# Shaping a minibinder against EngB

The target is the probable GTP-binding protein EngB from a Gammaproteobacteria bacterium: MEFLASAPDLARCPAGDAPEVAFAGRSNAGKSSVLNRLTGSRHTAKVSKTPGRTRLLNFFALDNGARLVDLPGYGYAKASAGSQAQWQAAVNEYLSFREQLAGVVLVTDIRHPGMAFDEQFIDWALASEMPLHVLLNKADKLKRGAQGRALAAYRKRLGKTATAQLFSALRGEGAAELSAVVLAWAAEH

The starting binder has 67 residues: MKRKVRLFVTTVKVPTEDGEEELYIFPIRYGGESVSIFVESNDEEFIKRLKEFLQRLQEELAEEERR

Co-folded model of the target and the binder:
């Protein structure tokens, strides 16, 4: 897997027909650590300090010709409202209109269910029939019983058309299941 | 089979003299270009109606582009 491009908005996203799987989440959910585990390297090096600079959509080419897309995290507390609005606009355009988008992975923190952004994202994905896979990241922070209850609650919320899994970027647990979802979406698109 | 266009709309909170307002960010696509409309409002009914209107508009524009 190789870094392909950074884009500040939908218009600048890479051309071509390659299917894309996007990773979304709040900025404190551990999305970058998930991507590092999935890919075996750091892929956020293009995102500099945020003051005075728009955060970018980062594209990574997979060996099978698909792309992973790292979206800016929602709710970065150190950014001004104007900066947040700017990159959030780019994310909203990408999710709404990107034809290459084959599915979205929502990275959540298992300890904080029901966050407003996460619920809004799930509602949007279900209503649009966008393939959705929810990662309950930081599972290592809960005991197995609590992990199971959290996973069951999400599966009930998501119904038959969307999926969820436990994940620990810290321990590398769940990467194989996540990889299989990404590859399946890319092949089906 | 193309998925139906469904607008992903989020907010950013902005400070005002009396507290906070929600800044709604609506993506719009027209003529192969995409832009965003920024609407600052705490009126949830207006926002709901605006979202419904913009959603219908986008569906009509997507249909025209297929022809």
């Amino acid at each position: 897997m190789e870094f392909l491009a950074s884009a500040p908005d939908l218009a600048r996203c890479p051309a071509g027909d390659a299917p894309e799987v996007a990773f979304a989440g709040r900025s404190n959910a551990g999305k970058s650590s998930v991507l590092n585990r999935l890919t075996g390297s750091r892929h956020t090096a293009k995102v500099s300090k945020t003051p005075g600079r728009t955060r970018l959509l980062n594209f990574f080419a997979l060996d099978n010709g698909a792309r992973l897309v790292d979206l800016p995290g929602y709710g970065y507390a150190k950014a001004s409202a104007g900066s947040q609005a700017q990159w959030q606009a780019a994310v909203n355009e990408y999710l709404s209109f990107r034809e290459q988008l084959a599915g979205v992975v929502l990275v959540t923190d298992i300890r904080h269910p029901g966050m407003a952004f996460d619920e809004q994202f799930i509602d949007w994905a279900l209503a649009s029939e966008m393939p959705l896979h929810v990662l309950l990241n930081k599972a290592d922070k809960l005991k197995r019983g609590a992990q199971g209850r959290a996973l069951a609650a999400y599966r009930k919320r998501l119904g038959k058309t969307a999926t969820a899994q436990l994940f620990s970027a810290l321990r590398g647990e769940g990467a194989a299941e996540l990889s299989a979802v990404v590859l399946a979406w890319a092949a089906e698109h | 089979m193309k998925r139906k266009v469904r607008l992903f709309v989020t907010t950013v909170k902005v400070p005002t003299e009396d507290g906070e307002e929600e800044l709604y960010i609506f993506p719009i696509r027209y003529g192969g270009e995409s832009v965003s409309i920024f609407v600052e409002s705490n009126d949830e009914e207006f926002i709901k109606r605006l979202k419904e209107f913009l959603q219908r508009l986008q569906e009509e524009l997507a249909e025209e582009e297929r022809r």

The site is mostly helical. The binder's opening loop runs past the target's Phe97, Phe117, Phe121 and Trp124, while its three strands face the stretch from Ala81 to Phe97. All structures here are modelled, and every verdict on binding is a prediction drawn from the modelled interface, not a measurement.

Each variant carries substitutions in the binder and is compared with the parent sequence, the best design so far.

## 1. Binder positions 8 and 13

What follows from p.Phe8Met with p.Lys13Met? Phe8 nestles among the target's Asn92, Leu95, Phe117, Phe121 and Trp124, while Lys13 only grazes Ala81.

Predicted affinity falls. Met8 reaches the same residues, but hydrogen bonds from the binder's Val9, Thr11 and Arg29 disappear. A flexible chain may brace this aromatic pocket less well than a ring.

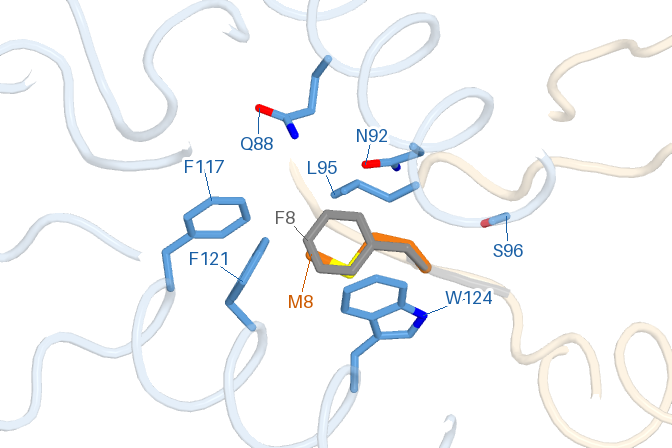
The p.Phe8Met substitution, old side chain gray and new orange, with target residues including Phe117, Phe121 and Trp124 in blue. Here and below, any dashes link polar atoms that lie close in one sampled model; the discussion ignores those that don't recur across predictions.

## 2. Binder positions 5 and 34

Val5 rests on the target's Phe97, and Ser34 hydrogen-bonds to its Glu93. How does a variant with p.Val5Ile and p.Ser34Glu fare?

Its predicted affinity falls sharply. Ile5 still meets Phe97, while Glu34 lies against the target's Leu10, Glu93 and Phe97 without the hydrogen bond. Crowding and repulsion between the two glutamates are plausible causes.

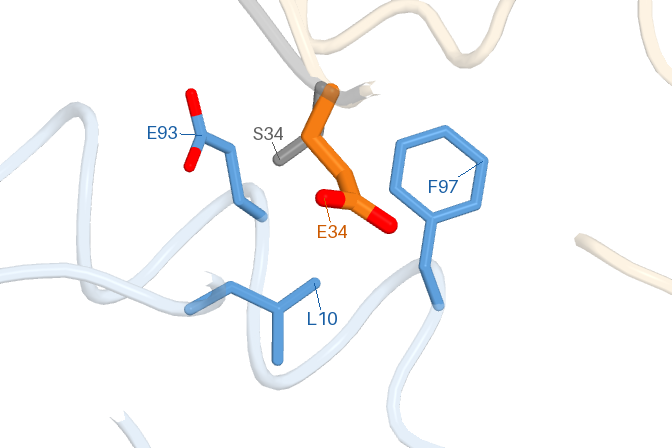
The p.Ser34Glu substitution beside the target's Leu10, Glu93 and Phe97.

## 3. Binder positions 3 and 27

What about p.Arg3Lys with p.Pro27Arg? Arg3 hydrogen-bonds to the backbone of the target's Leu101 and touches Met130. Pro27 sits against its Asn92, Glu93, Ser96 and Phe97.

Predicted affinity falls steeply, and no reliable binding arrangement emerges. A long, charged arginine may not fit proline's snug space, though either substitution could contribute.

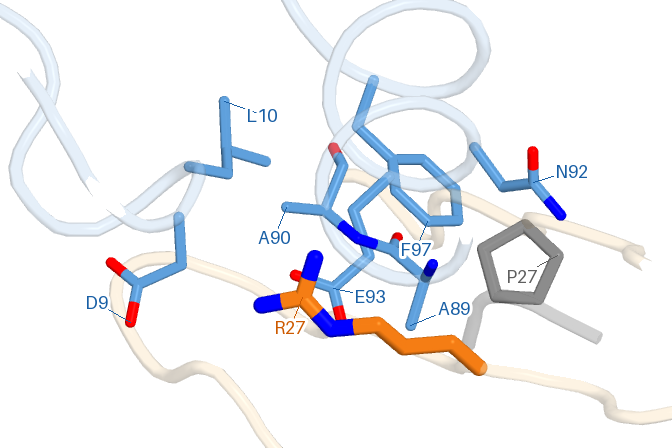
The p.Pro27Arg substitution, laid onto the parent's pose, near the target's Asn92, Glu93 and Phe97.

## 4. Binder positions 8 and 12

Phe8 occupies the aromatic pocket, and Val12 touches the target's Ala81, Gln84 and Ala85. What do p.Phe8Leu and p.Val12Ala do?

They bring a fall in predicted affinity. Leu8 misses the target's Phe117 and Phe121, Ala12 keeps only Gln84, and the binder's Thr11 loses its hydrogen bond to Tyr74. Both smaller side chains probably leave space unfilled.

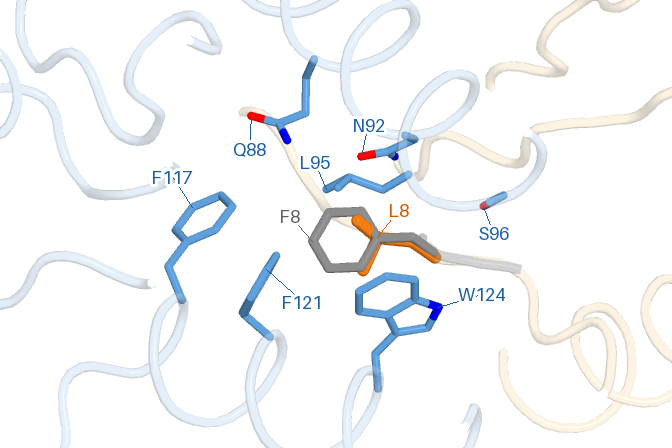
The p.Phe8Leu substitution among the target's Leu95, Phe117, Phe121 and Trp124.

## 5. Binder positions 3 and 38

Where do p.Arg3Trp and p.Phe38Val lead? Arg3 bonds to the target's backbone at Leu101, and Phe38 covers its Ala85 and Ala89.

Predicted affinity falls a long way, with no dependable placement of the binder. Tryptophan is unlikely to reproduce arginine's hydrogen bonding, and valine may be too short to cover the alanines.

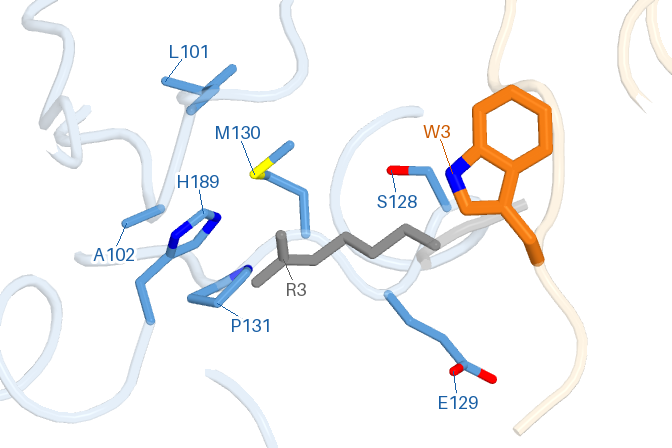
The p.Arg3Trp substitution, overlaid on the parent's pose, near the target's Leu101, Met130 and Pro131.

## 6. Binder positions 3, 12 and 38

Now combine p.Arg3Lys, p.Val12Ala and p.Phe38Val. The original residues meet the target's Leu101 and Met130 at one end of the site, and Ala81 through Ala89 at the other. What happens?

The fall in predicted affinity is large, and the binder's position is uncertain. Trimming two side chains that share the target's Ala85 may remove too much nonpolar contact.

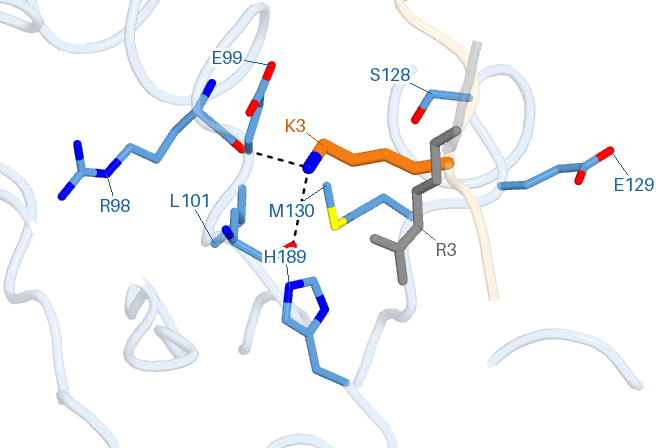
The p.Arg3Lys substitution near the target's Arg98, Leu101 and Met130.

## 7. Binder positions 3 and 34

What if p.Arg3Lys accompanies p.Ser34Met? Arg3 hydrogen-bonds to the target's Leu101 backbone, and Ser34 to its Glu93.

Predicted affinity falls. Lys3 preserves arginine's contacts, so lysine need not dislodge the binder. Met34 spreads across the target's Leu10, Glu93 and Phe97, and both it and the binder's Ser36 now lack a hydrogen bond to Glu93. Bulk at position 34 is the likelier problem.

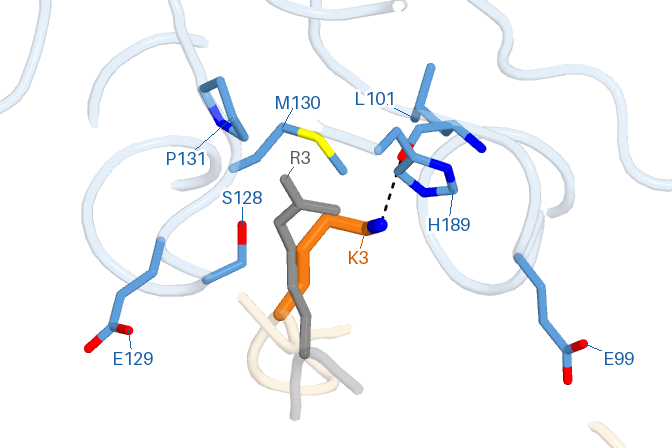
The p.Arg3Lys substitution beside the target's Leu101, Glu129 and Met130.

## 8. Binder positions 7 and 29

Leu7 and Arg29 both lean on the target's Phe97, and Arg29 also hydrogen-bonds to its backbone. What comes of p.Leu7Phe with p.Arg29Glu?

Predicted affinity falls heavily, leaving no trustworthy model of the complex. The added ring may crowd Phe97, and glutamate cannot donate a hydrogen bond as arginine does.

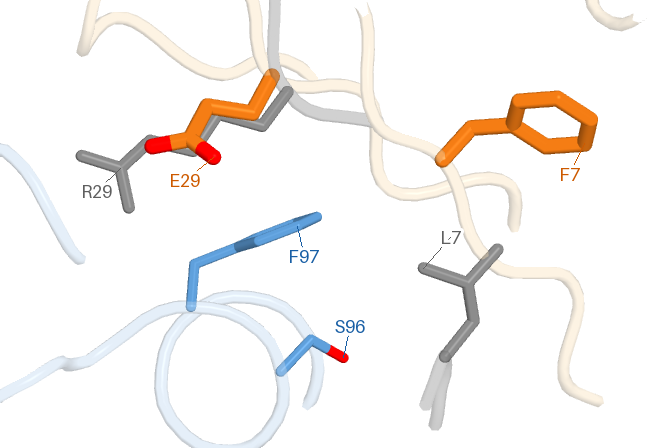
The p.Leu7Phe and p.Arg29Glu substitutions around the target's Ser96 and Phe97.

## 9. Binder positions 5 and 6

How about p.Val5Leu and p.Arg6Lys? Val5 touches the target's Phe97. Arg6 lies against its Trp124 and Ser128, with a backbone hydrogen bond to Trp124.

Predicted affinity rises, and this variant becomes the parent sequence. Leu5 stays on Phe97, while Lys6 keeps the bond and rests on Ala127 and Ser128. The binder's Lys4 gains a backbone bond with Ser128, and its Arg3 bonds to the backbone of Arg98. A better-seated loop seems to outweigh the loss of the binder's Arg29 hydrogen bond.

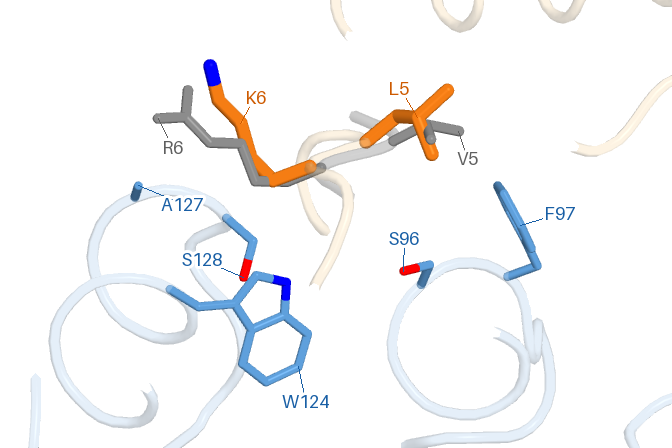
The p.Val5Leu and p.Arg6Lys substitutions with the target's Phe97, Trp124, Ala127 and Ser128.

## 10. Binder positions 7 and 58

Leu7 and the helix residue Gln58 both contact the target's Phe97. What is the effect of p.Leu7Tyr with p.Gln58Met?

Predicted affinity falls markedly, and the binder finds no convincing position. As with phenylalanine, a ring at position 7 may be too bulky, although neither ring is tested alone.

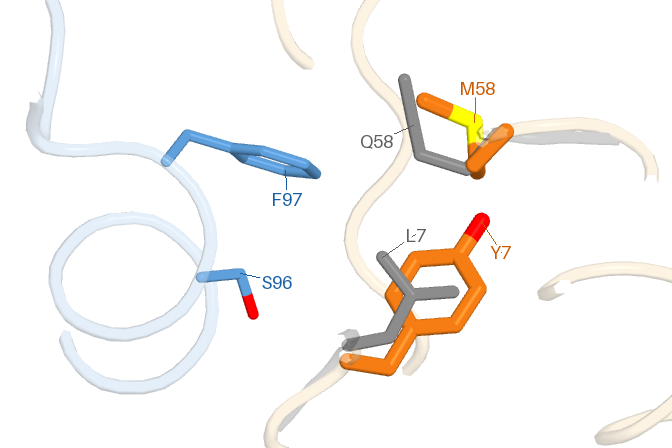
The p.Leu7Tyr and p.Gln58Met substitutions near the target's Ser96 and Phe97.

## 11. Binder positions 6, 11 and 30

What do p.Lys6Ile, p.Thr11Ser and p.Tyr30Phe achieve together? Lys6 touches the target's Ala127 and Ser128 and bonds through its backbone to Trp124. Thr11 makes a backbone bond to Tyr74, and Tyr30 has no lasting target contact.

Predicted affinity rises, so all three pass into the parent sequence. Both backbone bonds survive, Phe30 stays clear of the target, and Ile6 adds packing against Trp124. That nonpolar contact may explain the gain, but its share cannot be separated.

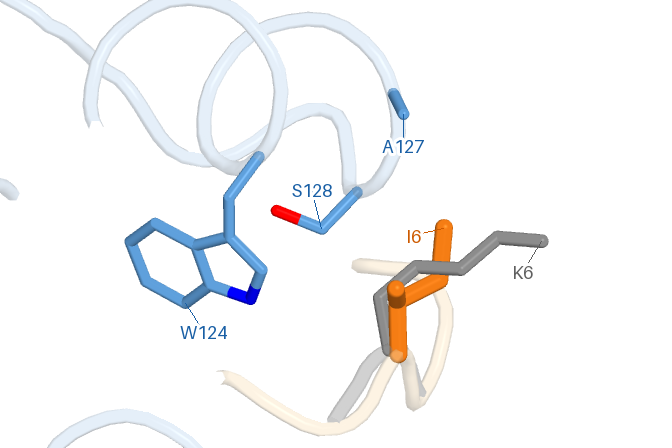
The p.Lys6Ile substitution against the target's Trp124, Ala127 and Ser128.

## 12. Binder positions 4 and 8

Lys4 forms a salt bridge with the target's Glu129, and Phe8 fills the aromatic pocket. How do p.Lys4His and p.Phe8Gln compare?

Predicted affinity falls far below the parent's. His4 trades the salt bridge for a hydrogen bond, Gln8 misses the target's Phe117 and Phe121, and the binder's Val9 and Ser11 lose their backbone bonds. Burying a polar amide in this greasy pocket is probably costly.

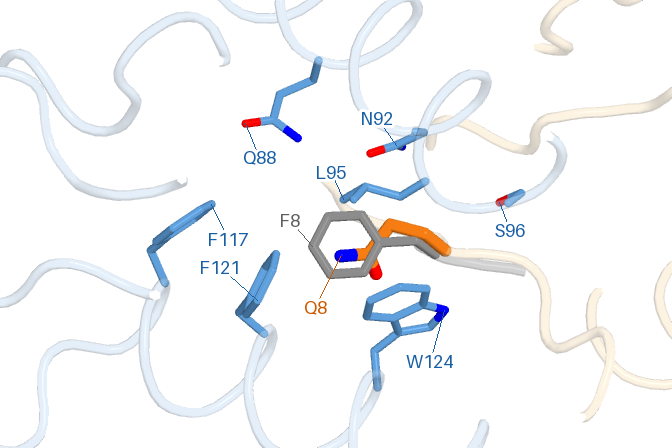
The p.Phe8Gln substitution amid the target's Leu95, Phe117, Phe121 and Trp124.

## 13. Binder positions 34 and 35

And p.Ser34Ala with p.Val35Thr? In the current parent, Ser34 touches the target's Glu93 without a hydrogen bond, and Val35 scarcely reaches it.

Here predicted affinity rises, and both substitutions are carried forward. Contacts with Glu93 are unchanged, and the binder's Gln58 eases off Phe97, so the contacts do not explain the gain. It is consistent with position 34 preferring a small side chain.

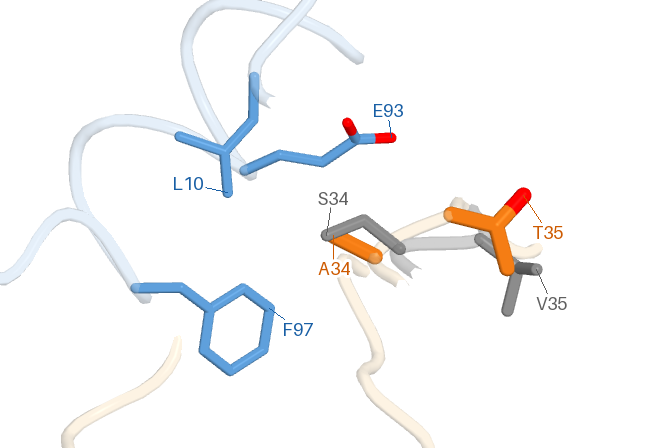
The p.Ser34Ala and p.Val35Thr substitutions near the target's Leu10, Glu93 and Phe97.

## 14. Binder positions 3, 6 and 58

Arg3 now bonds to the target's backbone at Leu95 and Arg98, Ile6 rests on Trp124 and Ser128, and Gln58 brushes Phe97. What results from p.Arg3Tyr, p.Ile6Val and p.Gln58Asn?

A large fall in predicted affinity follows. Tyr3 bonds instead to the target's Ala102 backbone and touches Met130, Pro131 and His189. Val6 keeps isoleucine's contacts and adds Ala127, and Asn58 meets Phe97, so losing arginine's anchoring is the leading suspect.

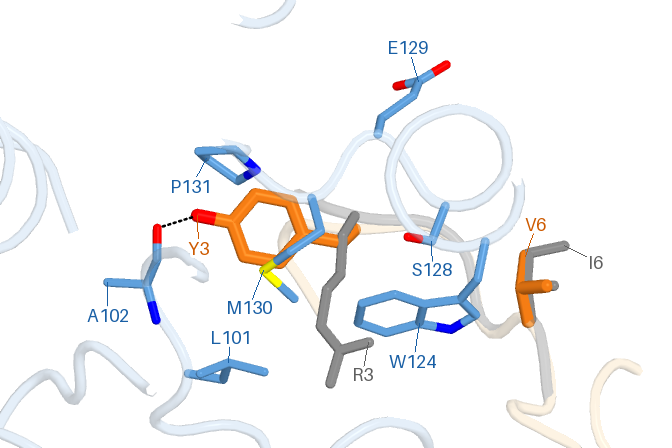
The p.Arg3Tyr and p.Ile6Val substitutions with the target's Ala102, Trp124, Ser128 and Met130.

## 15. Binder positions 5, 11 and 35

What happens with p.Leu5Asn, p.Ser11Met and p.Thr35Arg? Leu5 contacts the target's Phe97, Ser11 bonds through its backbone to Tyr74, and Thr35 skims Glu93.

Predicted affinity falls. Asn5 makes no stable contact, Met11 loses the bond, and Arg35 hardly engages Glu93 despite their opposite charges. Polar asparagine is probably a poor partner for the Phe97 ring.

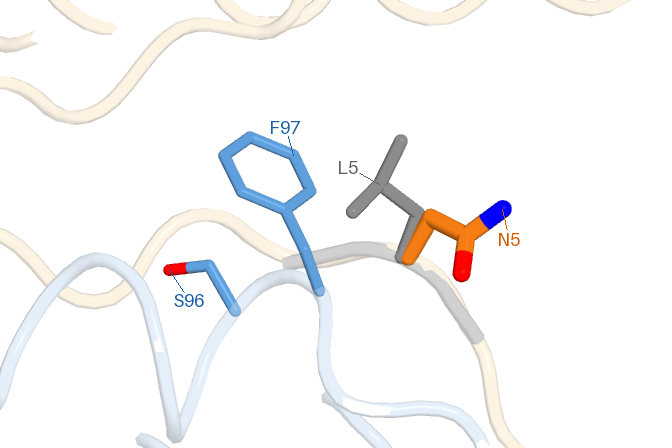
The p.Leu5Asn substitution near the target's Ser96 and Phe97.

## 16. Binder positions 2, 8 and 28

Lys2 and Ile28 only graze the target's Glu129 and Phe97, respectively, while Phe8 sits in the pocket. Where do p.Lys2Tyr, p.Phe8Val and p.Ile28Phe leave the design?

They leave it with a fall in predicted affinity. The new rings remain peripheral, Val8 cannot reach the target's Phe117 or Phe121, and the binder's Val9 loses its bond to Gln120. An underfilled pocket is the likely reason.

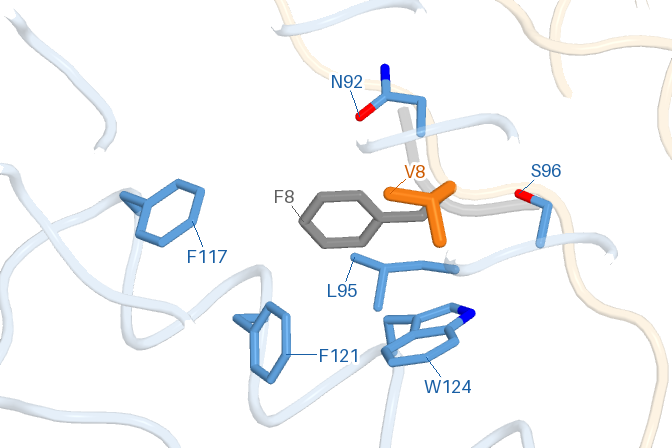
The p.Phe8Val substitution facing the target's Leu95, Phe117, Phe121 and Trp124.

## 17. Binder positions 9, 11 and 23

What of p.Val9Phe, p.Ser11Pro and p.Leu23Arg? The backbones of Val9 and Ser11 hydrogen-bond to the target's Gln120 and Tyr74, and Leu23 lightly brushes Ala85.

Predicted affinity falls substantially. Both bonds vanish, as does the one from the binder's Thr10 to Asn92, and Arg23 adds little. Proline lacks a backbone amide hydrogen and restricts the chain, so it may disturb this whole segment.

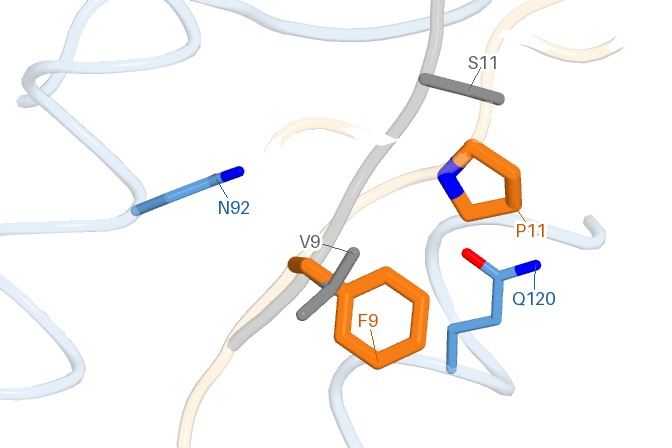
The p.Val9Phe and p.Ser11Pro substitutions near the target's Asn92 and Gln120.

## What the target wants

The best design overall is variant 13: MKRKLILFVTSVKVPTEDGEEELYIFPIRFGGEATSIFVESNDEEFIKRLKEFLQRLQEELAEEERR

It differs from the start by p.Val5Leu, p.Arg6Ile, p.Thr11Ser, p.Tyr30Phe, p.Ser34Ala and p.Val35Thr. Its predicted affinity is far higher, and its interface is modelled with confidence.

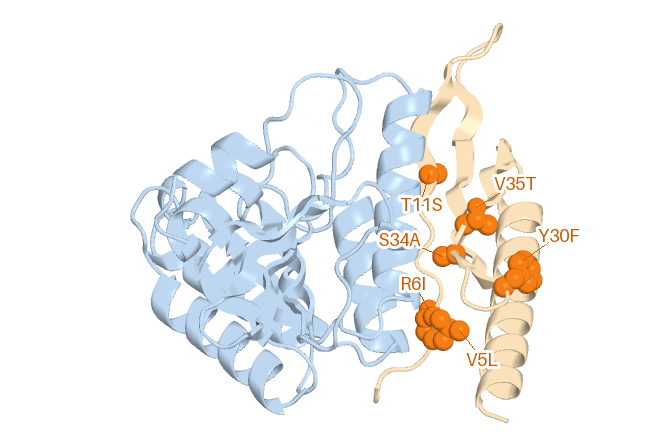
The final complex, target pale blue and binder pale orange, with side chains that differ from the start as orange spheres.

Because substitutions come in groups, preferences at single positions remain inferences. The predictions favor an opening loop held closely against the target, with the binder's Phe8 filling the pocket of Leu95, Phe117, Phe121 and Trp124. They favor leucines at binder positions 5 and 7 against the target's Phe97, and isoleucine at 6 against Trp124. The binder's Arg3 supplies hydrogen bonds to the target backbone, and its Lys4 pairs with Glu129.

Further along, the predictions favor preserving the hydrogen bonds from binder positions 9 to 11 and keeping Val12, Ile25, Pro27 and Phe38 against the target's Gln84 to Phe97 stretch. Beside the target's Glu93, they favor a small residue at position 34 and a hydrogen-bonding serine at 36. They argue against rings at binder positions 3 and 7, smaller or polar residues at 8, proline at 11, and long or acidic side chains at 34.